The binder, an antibody Fv, covered a surface of a bacterial DUF4160 domain-containing protein made up of a proline-bearing loop, one face of a helix and a neighbouring stretch rich in charged residues. All structures and binding effects described here came from computation, not experiment.

Target sequence: MKSLKHEEVDTQGGLFEMANLSPKRTGLPFVVWISPKAGARHDVRVKVSKSPKVHPSELIAIAIRPDVHEVGSNKMSAGDLAILKKWIAANYDVIVKYWDGEIECTEDAIAALKPID

Starting design: VH: DVQLQESGPSLVKPSQTLSLTCSVTGDSIANNFNSWIRKFPGNRLEYMGYVAFNGYTDYNPSLKSRISITRDTSKNQYYLDLNSVTTEDTATYYCANGAFLYWGQGTLVTVSA VL: DIVLTQSPATLSVTPGNSVSLSCRASQSIEDLLHWYQQKSHESPRLLIKAATERLSGIPSRFSGSGSGTDFTLSINSVETEDFGMYFCQQLGSLPYTFGGGTKLEIK

Predicted structure:
Amino acid sequence: MKSLKHEEVDTQGGLFEMANLSPKRTGLPFVVWISPKAGARHDVRVKVSKSPKVHPSELIAIAIRPDVHEVGSNKMSAGDLAILKKWIAANYDVIVKYWDGEIECTEDAIAALKPID
Amino acid sequence: DVQLQESGPSLVKPSQTLSLTCSVTGDSIANNFNSWIRKFPGNRLEYMGYVAFNGYTDYNPSLKSRISITRDTSKNQYYLDLNSVTTEDTATYYCANGAFLYWGQGTLVTVSA
Amino acid sequence: DIVLTQSPATLSVTPGNSVSLSCRASQSIEDLLHWYQQKSHESPRLLIKAATERLSGIPSRFSGSGSGTDFTLSINSVETEDFGMYFCQQLGSLPYTFGGGTKLEIK
Repeated sequence: MKSLKHEEVDTQGGLFEMANLSPKRTGLPFVVWISPKAGARHDVRVKVSKSPKVHPSELIAIAIRPDVHEVGSNKMSAGDLAILKKWIAANYDVIVKYWDGEIECTEDAIAALKPID
Repeated sequence: DVQLQESGPSLVKPSQTLSLTCSVTGDSIANNFNSWIRKFPGNRLEYMGYVAFNGYTDYNPSLKSRISITRDTSKNQYYLDLNSVTTEDTATYYCANGAFLYWGQGTLVTVSA
Repeated sequence: DIVLTQSPATLSVTPGNSVSLSCRASQSIEDLLHWYQQKSHESPRLLIKAATERLSGIPSRFSGSGSGTDFTLSINSVETEDFGMYFCQQLGSLPYTFGGGTKLEIK
């Protein structure tokens, strides 16, 4: 399982890159993806997958504010969503600052993230 | 059973700071987005902003120079400060959780000389 | 800011008839739209989240549909307790703007 991956994902008619975060980094039993806003027209999201090698259509999009919830038809189990919410709460400011560009460097964002136990 | 309750003055003079408290029972504000919304005369609703996990805040850009939302997790309360008010800030002010399932009853604040 | 346009502004209906309320977004918000009812002297009550998901305790005569930019709240067989204001809210980006509302009046 990779601890970090830089991958192009086409959303809303543009290309942008997402960093994947392995279970070892997050303490979660699935892969989490974070990104800057780039050209996205929606608000901050994270994405989730079972593995680091998936098609973009298989990612589960998660809006993290003003409530943590899935966007679209792909859903997580209730248990997995609950533990994701704990990780998001612990790392909320880093995720948002990376999205907003206050943290510009991907390595700095990843270094600031905290795993759940 | 989650409950939210607004409190604060019902009358504020122009140029002063409007300060309100939201008291929350039944859940921890540390585990939620904690929002302020206001309703103007004429039924227009405006989302004002939130304070959330780790004390992170974000505000409606139209208010960003005047608004501050803070919290005290030991009291399970969060607060709205709106500076330099004018009569156009007359509204009913609501606090609500991030899922918008639970709202306070609302408090009317009138800004008048 | 994302503008939500609700129509009609006012809708008068005889109880038992069905109505549809429209909310249109100035850009795609996917399914990130909430519907609220607000009766006189009450706080807003969330009816439908994420365009289509009816909350527990909301009568089945309420339903939501749409995605992208065009959304509809339907009330089948309106009851007298349904009168009041109805608002939509987008959750796609801050500020999480509301529509101007539709007033449902019992004829």

Heavy- and light-chain residues carry the prefixes H: and L:, and target residues carry none. Numbering is sequential along each chain.

The first candidate combined L:Glu30→Trp and L:Asp31→Tyr. The glutamate had formed a salt bridge with Arg45 and touched Val71, while the aspartate had hydrogen-bonded to the Gly72 backbone. The variant was predicted to bind far less tightly than the starting design, which remained the incumbent. It could not be placed reliably, perhaps because bulky rings had displaced polar anchors.

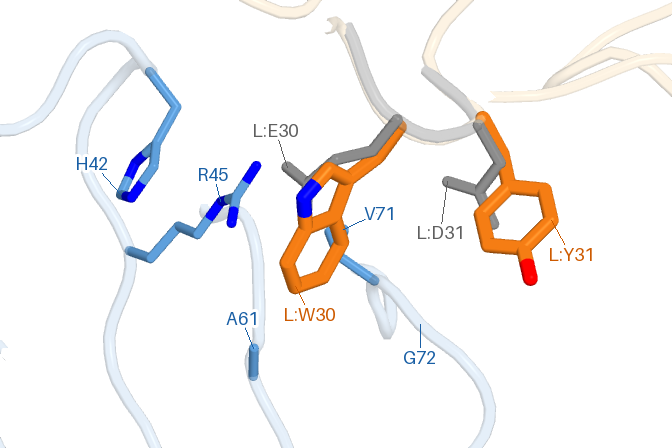
L:Glu30→Trp and L:Asp31→Tyr near Arg45, Val71 and Gly72, with old side chains gray, new ones orange and target residues blue. These views use one predicted model apiece and draw its polar contacts as dashes; a bond that most other predictions lack is treated as absent in the text.

L:Asp31→Pro came with L:Tyr96→Arg, altering the Gly72 contact and a tyrosine that bonded to Asp43 and lay against Pro66. The computed outcome was a steep decline. No dependable pose emerged; proline may have distorted its loop, and arginine would have brought positive charge near Arg65.

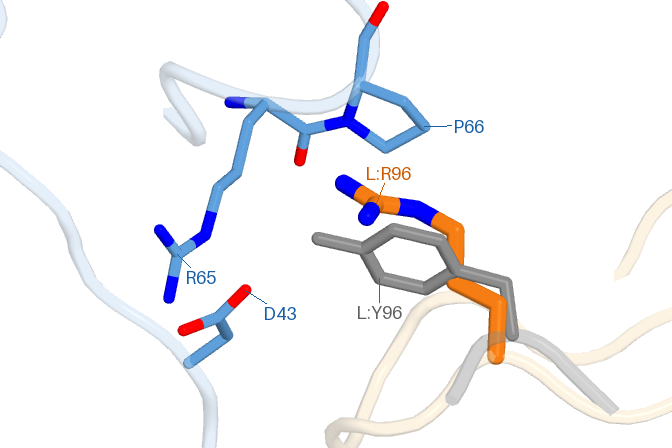
L:Tyr96→Arg laid onto the earlier pose, beside Asp43, Arg65 and Pro66.

H:Asn54→His and H:Tyr56→Trp faced the helix, which the asparagine had grazed and the tyrosine had met at Tyr92, Asp93 and Val96. The variant gained predicted affinity and became the incumbent. The histidine remained peripheral, but the tryptophan extended the packing to Lys97, suggesting that a broader ring suited this surface, although neither replacement was tested alone.

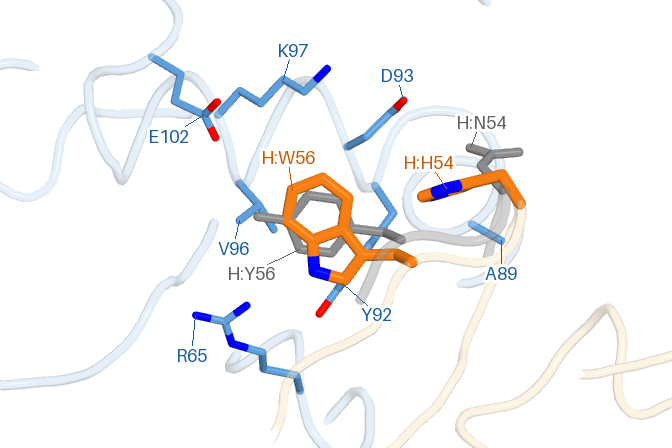
H:Tyr56→Trp and H:Asn54→His with Ala89, Tyr92, Asp93, Val96 and Lys97.

The next candidate carried H:Phe33→Tyr, H:Phe53→Trp, H:His54→Tyr and L:Gln27→Tyr. H:Phe33 had contacted Arg65, Pro66, Asp67 and Tyr92, and H:Phe53 had covered Ala89 and Tyr92; the others had skimmed the helix and Arg41, respectively. Modelled binding was far weaker than the incumbent's. H:Tyr54 engaged Ala89 and L:Tyr27 met Arg41, but H:Tyr33 kept only Pro66, H:Trp53 kept only Tyr92, and the salt bridge from H:Asp58 to Arg65 disappeared. The larger rings probably shifted the heavy chain.

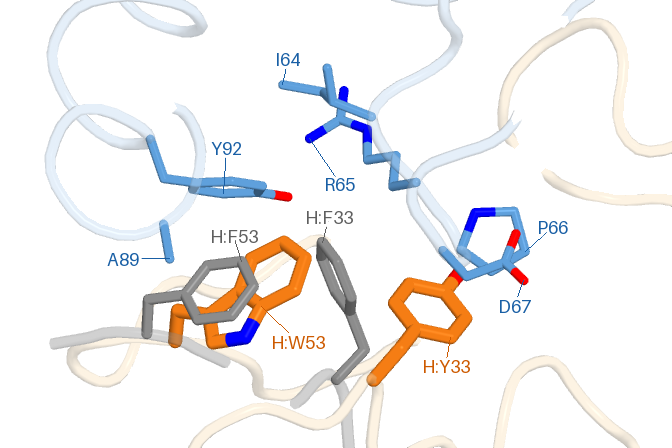
H:Phe33→Tyr and H:Phe53→Trp with Arg65, Pro66, Asp67, Ala89 and Tyr92.

H:Gly98→Ile and H:Ala99→Arg replaced small residues that brushed Pro66 and Asp67. This variant was expected to bind much less tightly than the incumbent. Its placement was uncertain, possibly because the loop had little room for large side chains.

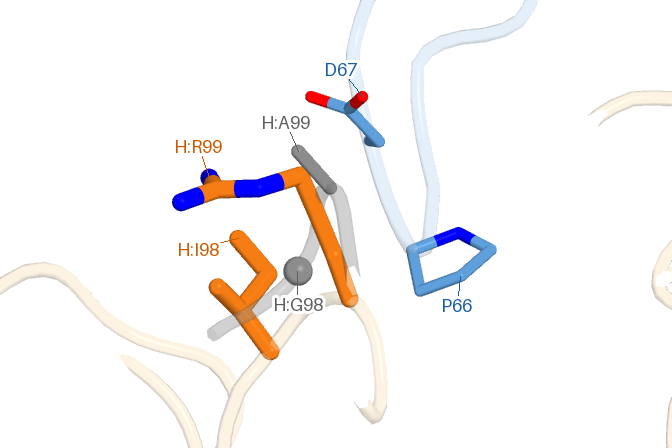
H:Ala99→Arg and H:Gly98→Ile beside Pro66 and Asp67.

H:Trp56→Tyr restored the original ring against the helix, while H:Ala99→Tyr changed the alanine beside Pro66 and Asp67. The predicted result was a large decline, without a trustworthy pose. Since the starting design had accommodated H:Tyr56, the bulk of H:Tyr99 was the likelier cause.

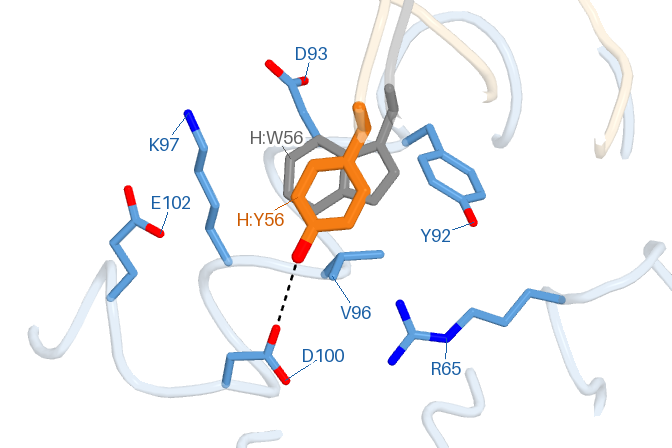
H:Trp56→Tyr with Tyr92, Asp93, Val96 and Lys97.

H:Phe53→Pro and H:His54→Lys replaced the ring over Ala89 and Tyr92 and its loosely engaged neighbour. The candidate lost much of its predicted affinity. The lysine rested on Ala89, but the proline made no lasting contact, pointing to lost aromatic packing or an altered loop shape.

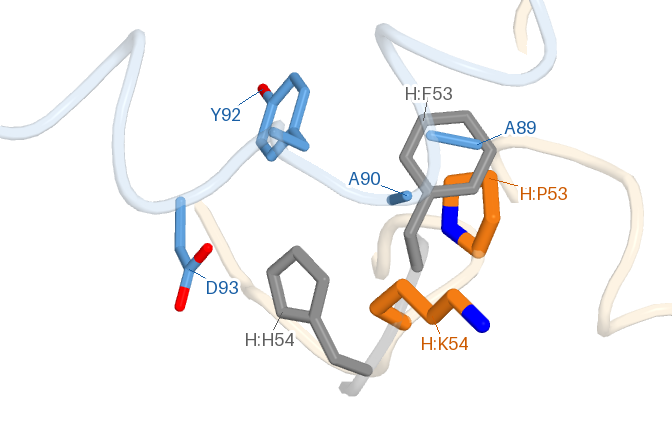
H:His54→Lys and H:Phe53→Pro with Ala89, Ala90, Tyr92 and Asp93.

H:Gly98→Asn, at the edge of Pro66 and Asp67, was paired with L:Asp31→His, at the bond to Gly72. Computed binding was weaker than the incumbent's. Neither new residue held a steady contact, and H:Phe33 parted from Asp67, so interactions seemed to have been surrendered without compensation.

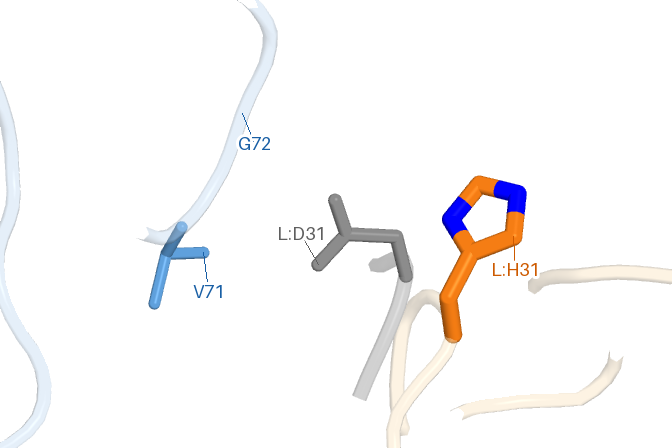
L:Asp31→His beside Val71 and Gly72.

H:His54→Lys and L:Gln27→Asp placed charges where contact with the helix and Arg41 had been faint. The variant was expected to bind about as well as the incumbent, which was retained. The lysine bonded to the Ala90 backbone and formed a salt bridge with Asp93, and the aspartate paired with Arg41. These gains may have been offset by repulsion from Lys114 and loss of the hydrogen bond between H:Tyr50 and Arg65.

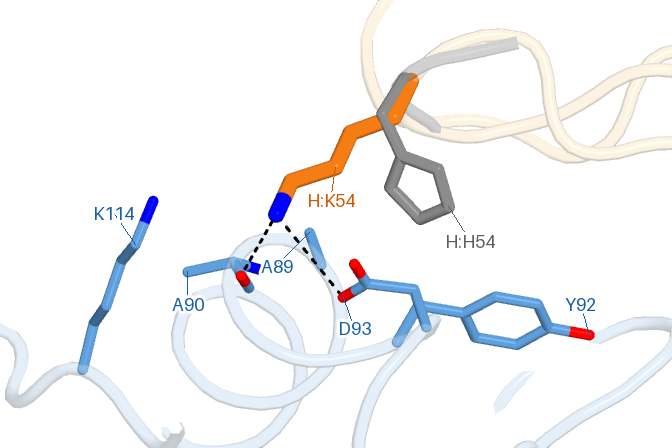
H:His54→Lys with Ala90, Asp93 and Lys114.

H:Phe33→Leu and H:Phe100→Leu exchanged rings that both lay against Pro66. The modelled outcome was a decline. H:Leu33 kept Arg65, Pro66 and Tyr92 but lost Asp67, and H:Leu100 scarcely reached Pro66. Despite contacts gained elsewhere, leucines appeared to enclose the proline less well than flat rings.

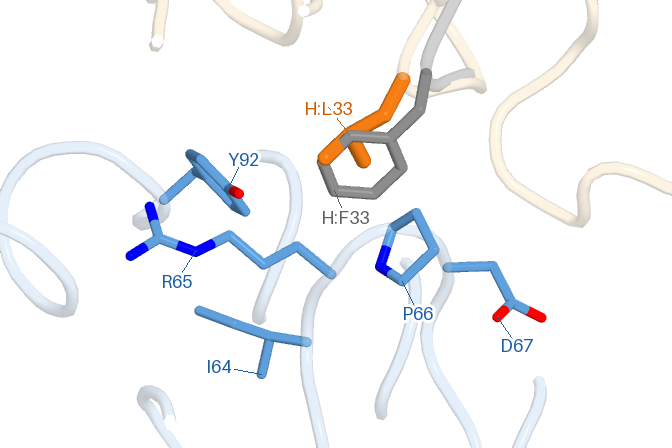
H:Phe33→Leu with Arg65, Pro66, Asp67 and Tyr92.

H:Phe33→Asn and L:Tyr96→Lys also replaced rings around Pro66, including the tyrosine bonded to Asp43. Predicted affinity fell sharply. No reliable complex was obtained, and the polar, non-aromatic side chains were presumably poor partners for the proline.

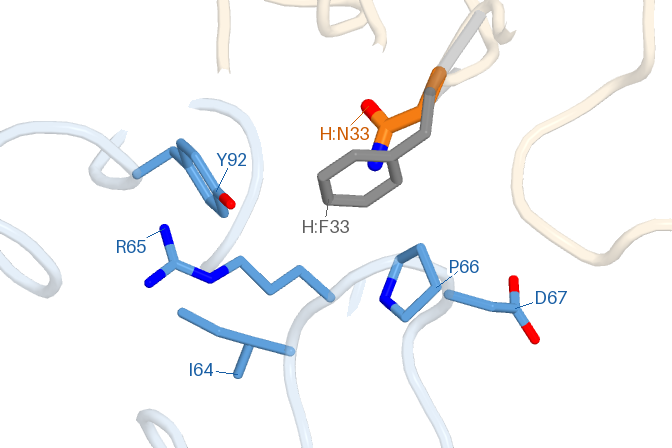
H:Phe33→Asn laid onto the earlier pose, with Arg65, Pro66, Asp67 and Tyr92.

H:Phe33→His changed the same ring over the Pro66 loop and Tyr92, together with L:Ser93→Asp, where the serine had only grazed Asp43. This candidate was predicted to bind more tightly and became the incumbent. L:Asp93 formed a salt bridge with Lys37, packed against His42 and bonded to the Asp43 backbone, despite that residue's like charge. H:His33 retained only Pro66. Elsewhere, H:His54 bonded to Asp93 and L:Gln27 to Arg41, while light-chain links to Gly72 and Lys75 lapsed. The aspartate's contacts offered a plausible explanation, but its effect was not isolated.

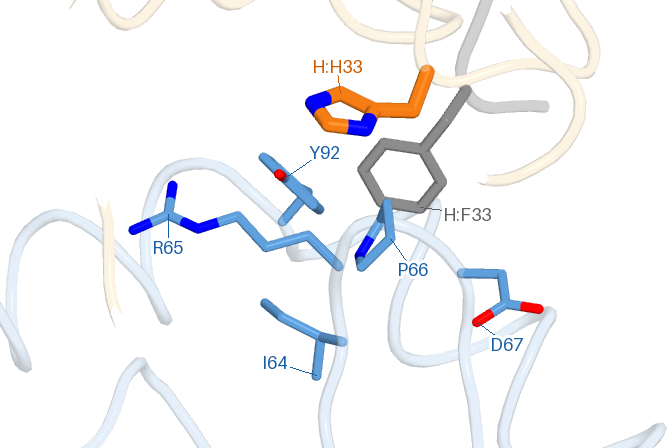
H:Phe33→His with Arg65, Pro66, Asp67 and Tyr92.

H:Trp56→Lys and L:Asp93→Tyr altered both the ring on the helix and the partner of Lys37. The variant was expected to bind far less tightly than the incumbent. It had no well-defined pose, conceivably because separate anchors were removed at once.

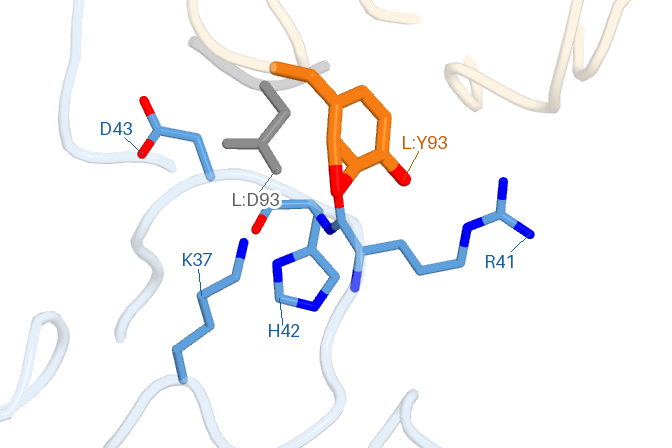
L:Asp93→Tyr with Lys37, Arg41, His42 and Asp43.

Another candidate combined H:Ala52→Gly, L:Glu30→Ile, L:Leu32→Gln and L:Gly92→Asp. The alanine had lacked steady contact, the glutamate had paired with Arg45, the leucine had touched Val71, and the glycine had bonded to Asp43 backbone to backbone. The computed outcome was an improvement, and all four replacements were carried forward. L:Asp92 kept the backbone bond and took over the Arg45 salt bridge, L:Ile30 and L:Gln32 packed against Val71, and the glutamine bonded to His69. H:Gly52 stayed out of contact. The Gly72 bond returned, although H:Tyr50 lost some contacts. The replacements may have cooperated, with the relocated acid freeing L:30 for hydrophobic packing.

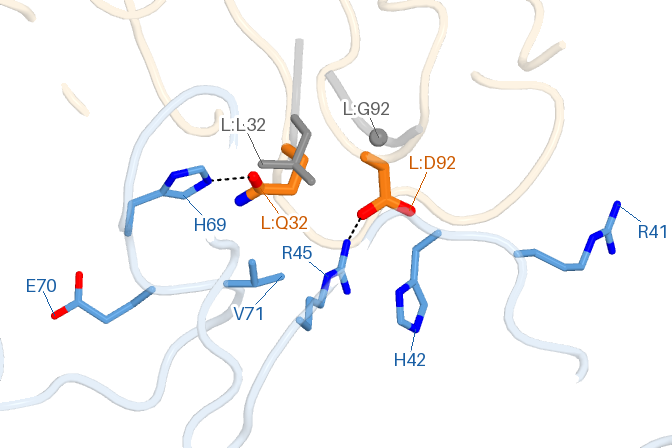
L:Leu32→Gln and L:Gly92→Asp with His42, Arg45, His69 and Val71.

H:Phe53→Pro and H:Trp56→Tyr, on the helix, were joined by L:Gln32→Glu, at His69 and Val71, and L:Asp93→Ala, at Lys37, His42 and Asp43. The variant lost predicted affinity. The glutamate preserved its predecessor's partners, but the proline gave up Ala89, the tyrosine fell short of Lys97, and the alanine could not pair with Lys37. Those losses probably added up.

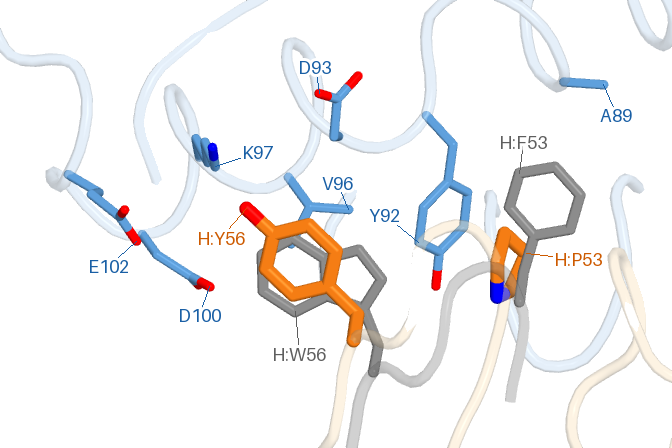
H:Trp56→Tyr and H:Phe53→Pro with Ala89, Tyr92, Asp93, Val96 and Lys97.

H:Trp56→Ser and L:Tyr96→Gln replaced the ring spanning the helix and the tyrosine that engaged Asp43, Arg65 and Pro66. Modelled binding was much weaker than the incumbent's. The serine touched only Tyr92 and the glutamine only Pro66, suggesting that smaller side chains could reproduce neither the packing nor the hydrogen bonds.

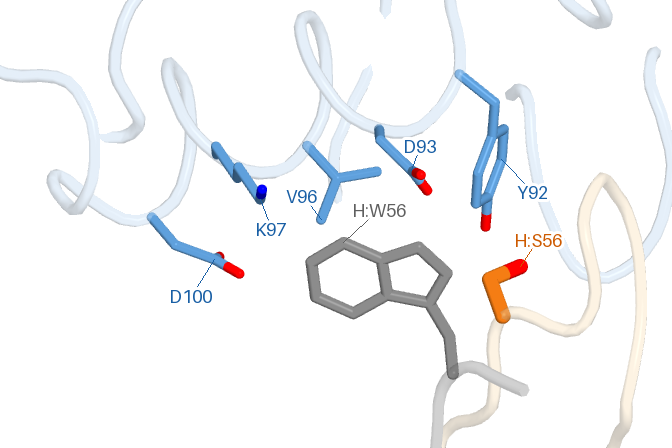
H:Trp56→Ser with Tyr92, Asp93, Val96 and Lys97.

H:Tyr50→Trp and H:Ala99→Met changed a hydrogen-bonding partner of Arg65 and an alanine now resting on Pro66 and Asp67. The candidate was expected to bind less tightly than the incumbent. The tryptophan lay against Arg65 without bonding, the methionine kept only Asp67, and L:Asp93 lost its salt bridge with Lys37. Added bulk may have nudged the binder out of register.

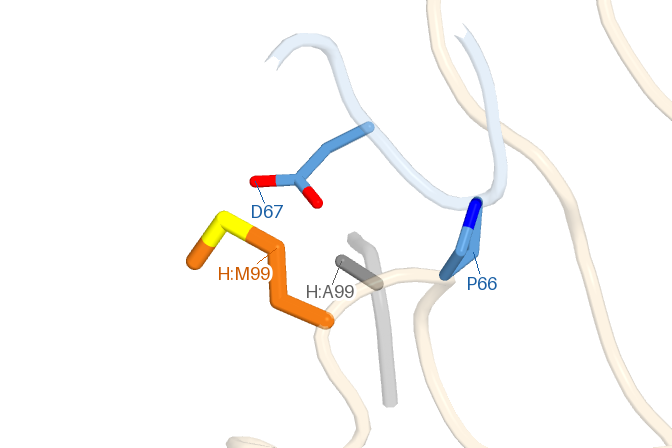
H:Ala99→Met beside Pro66 and Asp67.

The best design overall therefore carried H:Phe33→His, H:Ala52→Gly, H:Asn54→His, H:Tyr56→Trp, L:Glu30→Ile, L:Leu32→Gln, L:Gly92→Asp and L:Ser93→Asp. Its interface was modelled with confidence, and it was predicted to bind far better than the starting design.

Final design: VH: DVQLQESGPSLVKPSQTLSLTCSVTGDSIANNHNSWIRKFPGNRLEYMGYVGFHGWTDYNPSLKSRISITRDTSKNQYYLDLNSVTTEDTATYYCANGAFLYWGQGTLVTVSA VL: DIVLTQSPATLSVTPGNSVSLSCRASQSIIDQLHWYQQKSHESPRLLIKAATERLSGIPSRFSGSGSGTDFTLSINSVETEDFGMYFCQQLDDLPYTFGGGTKLEIK

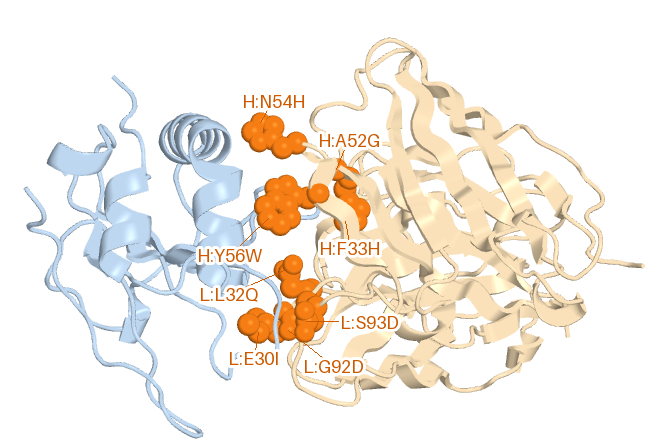
The final complex, with the target pale blue, the binder pale orange and side chains that differ from the start as orange spheres.

Taken together, the predictions favored aromatic cover on the helix, with phenylalanine at H:53 and tryptophan at H:56, beside a histidine at H:54 bonded to Asp93. Around Pro66 they favored a compact ring at H:33, phenylalanine at H:100 and leucine at L:91, with tyrosines at H:50 and L:96 bonding to Arg65 and Asp43, respectively. Acids at L:92 and L:93 suited Arg45 and Lys37, while a hydrophobic L:30, an aspartate at L:31 and a glutamine at L:32 matched Val71, Gly72 and His69. Because replacements always came in groups, each preference remained an inference. The predictions disfavored candidates that enlarged H:98 or H:99, put proline at H:53, replaced L:Asp31, introduced several large rings at once, or removed the aromatic side chain from H:33, H:56 or L:96.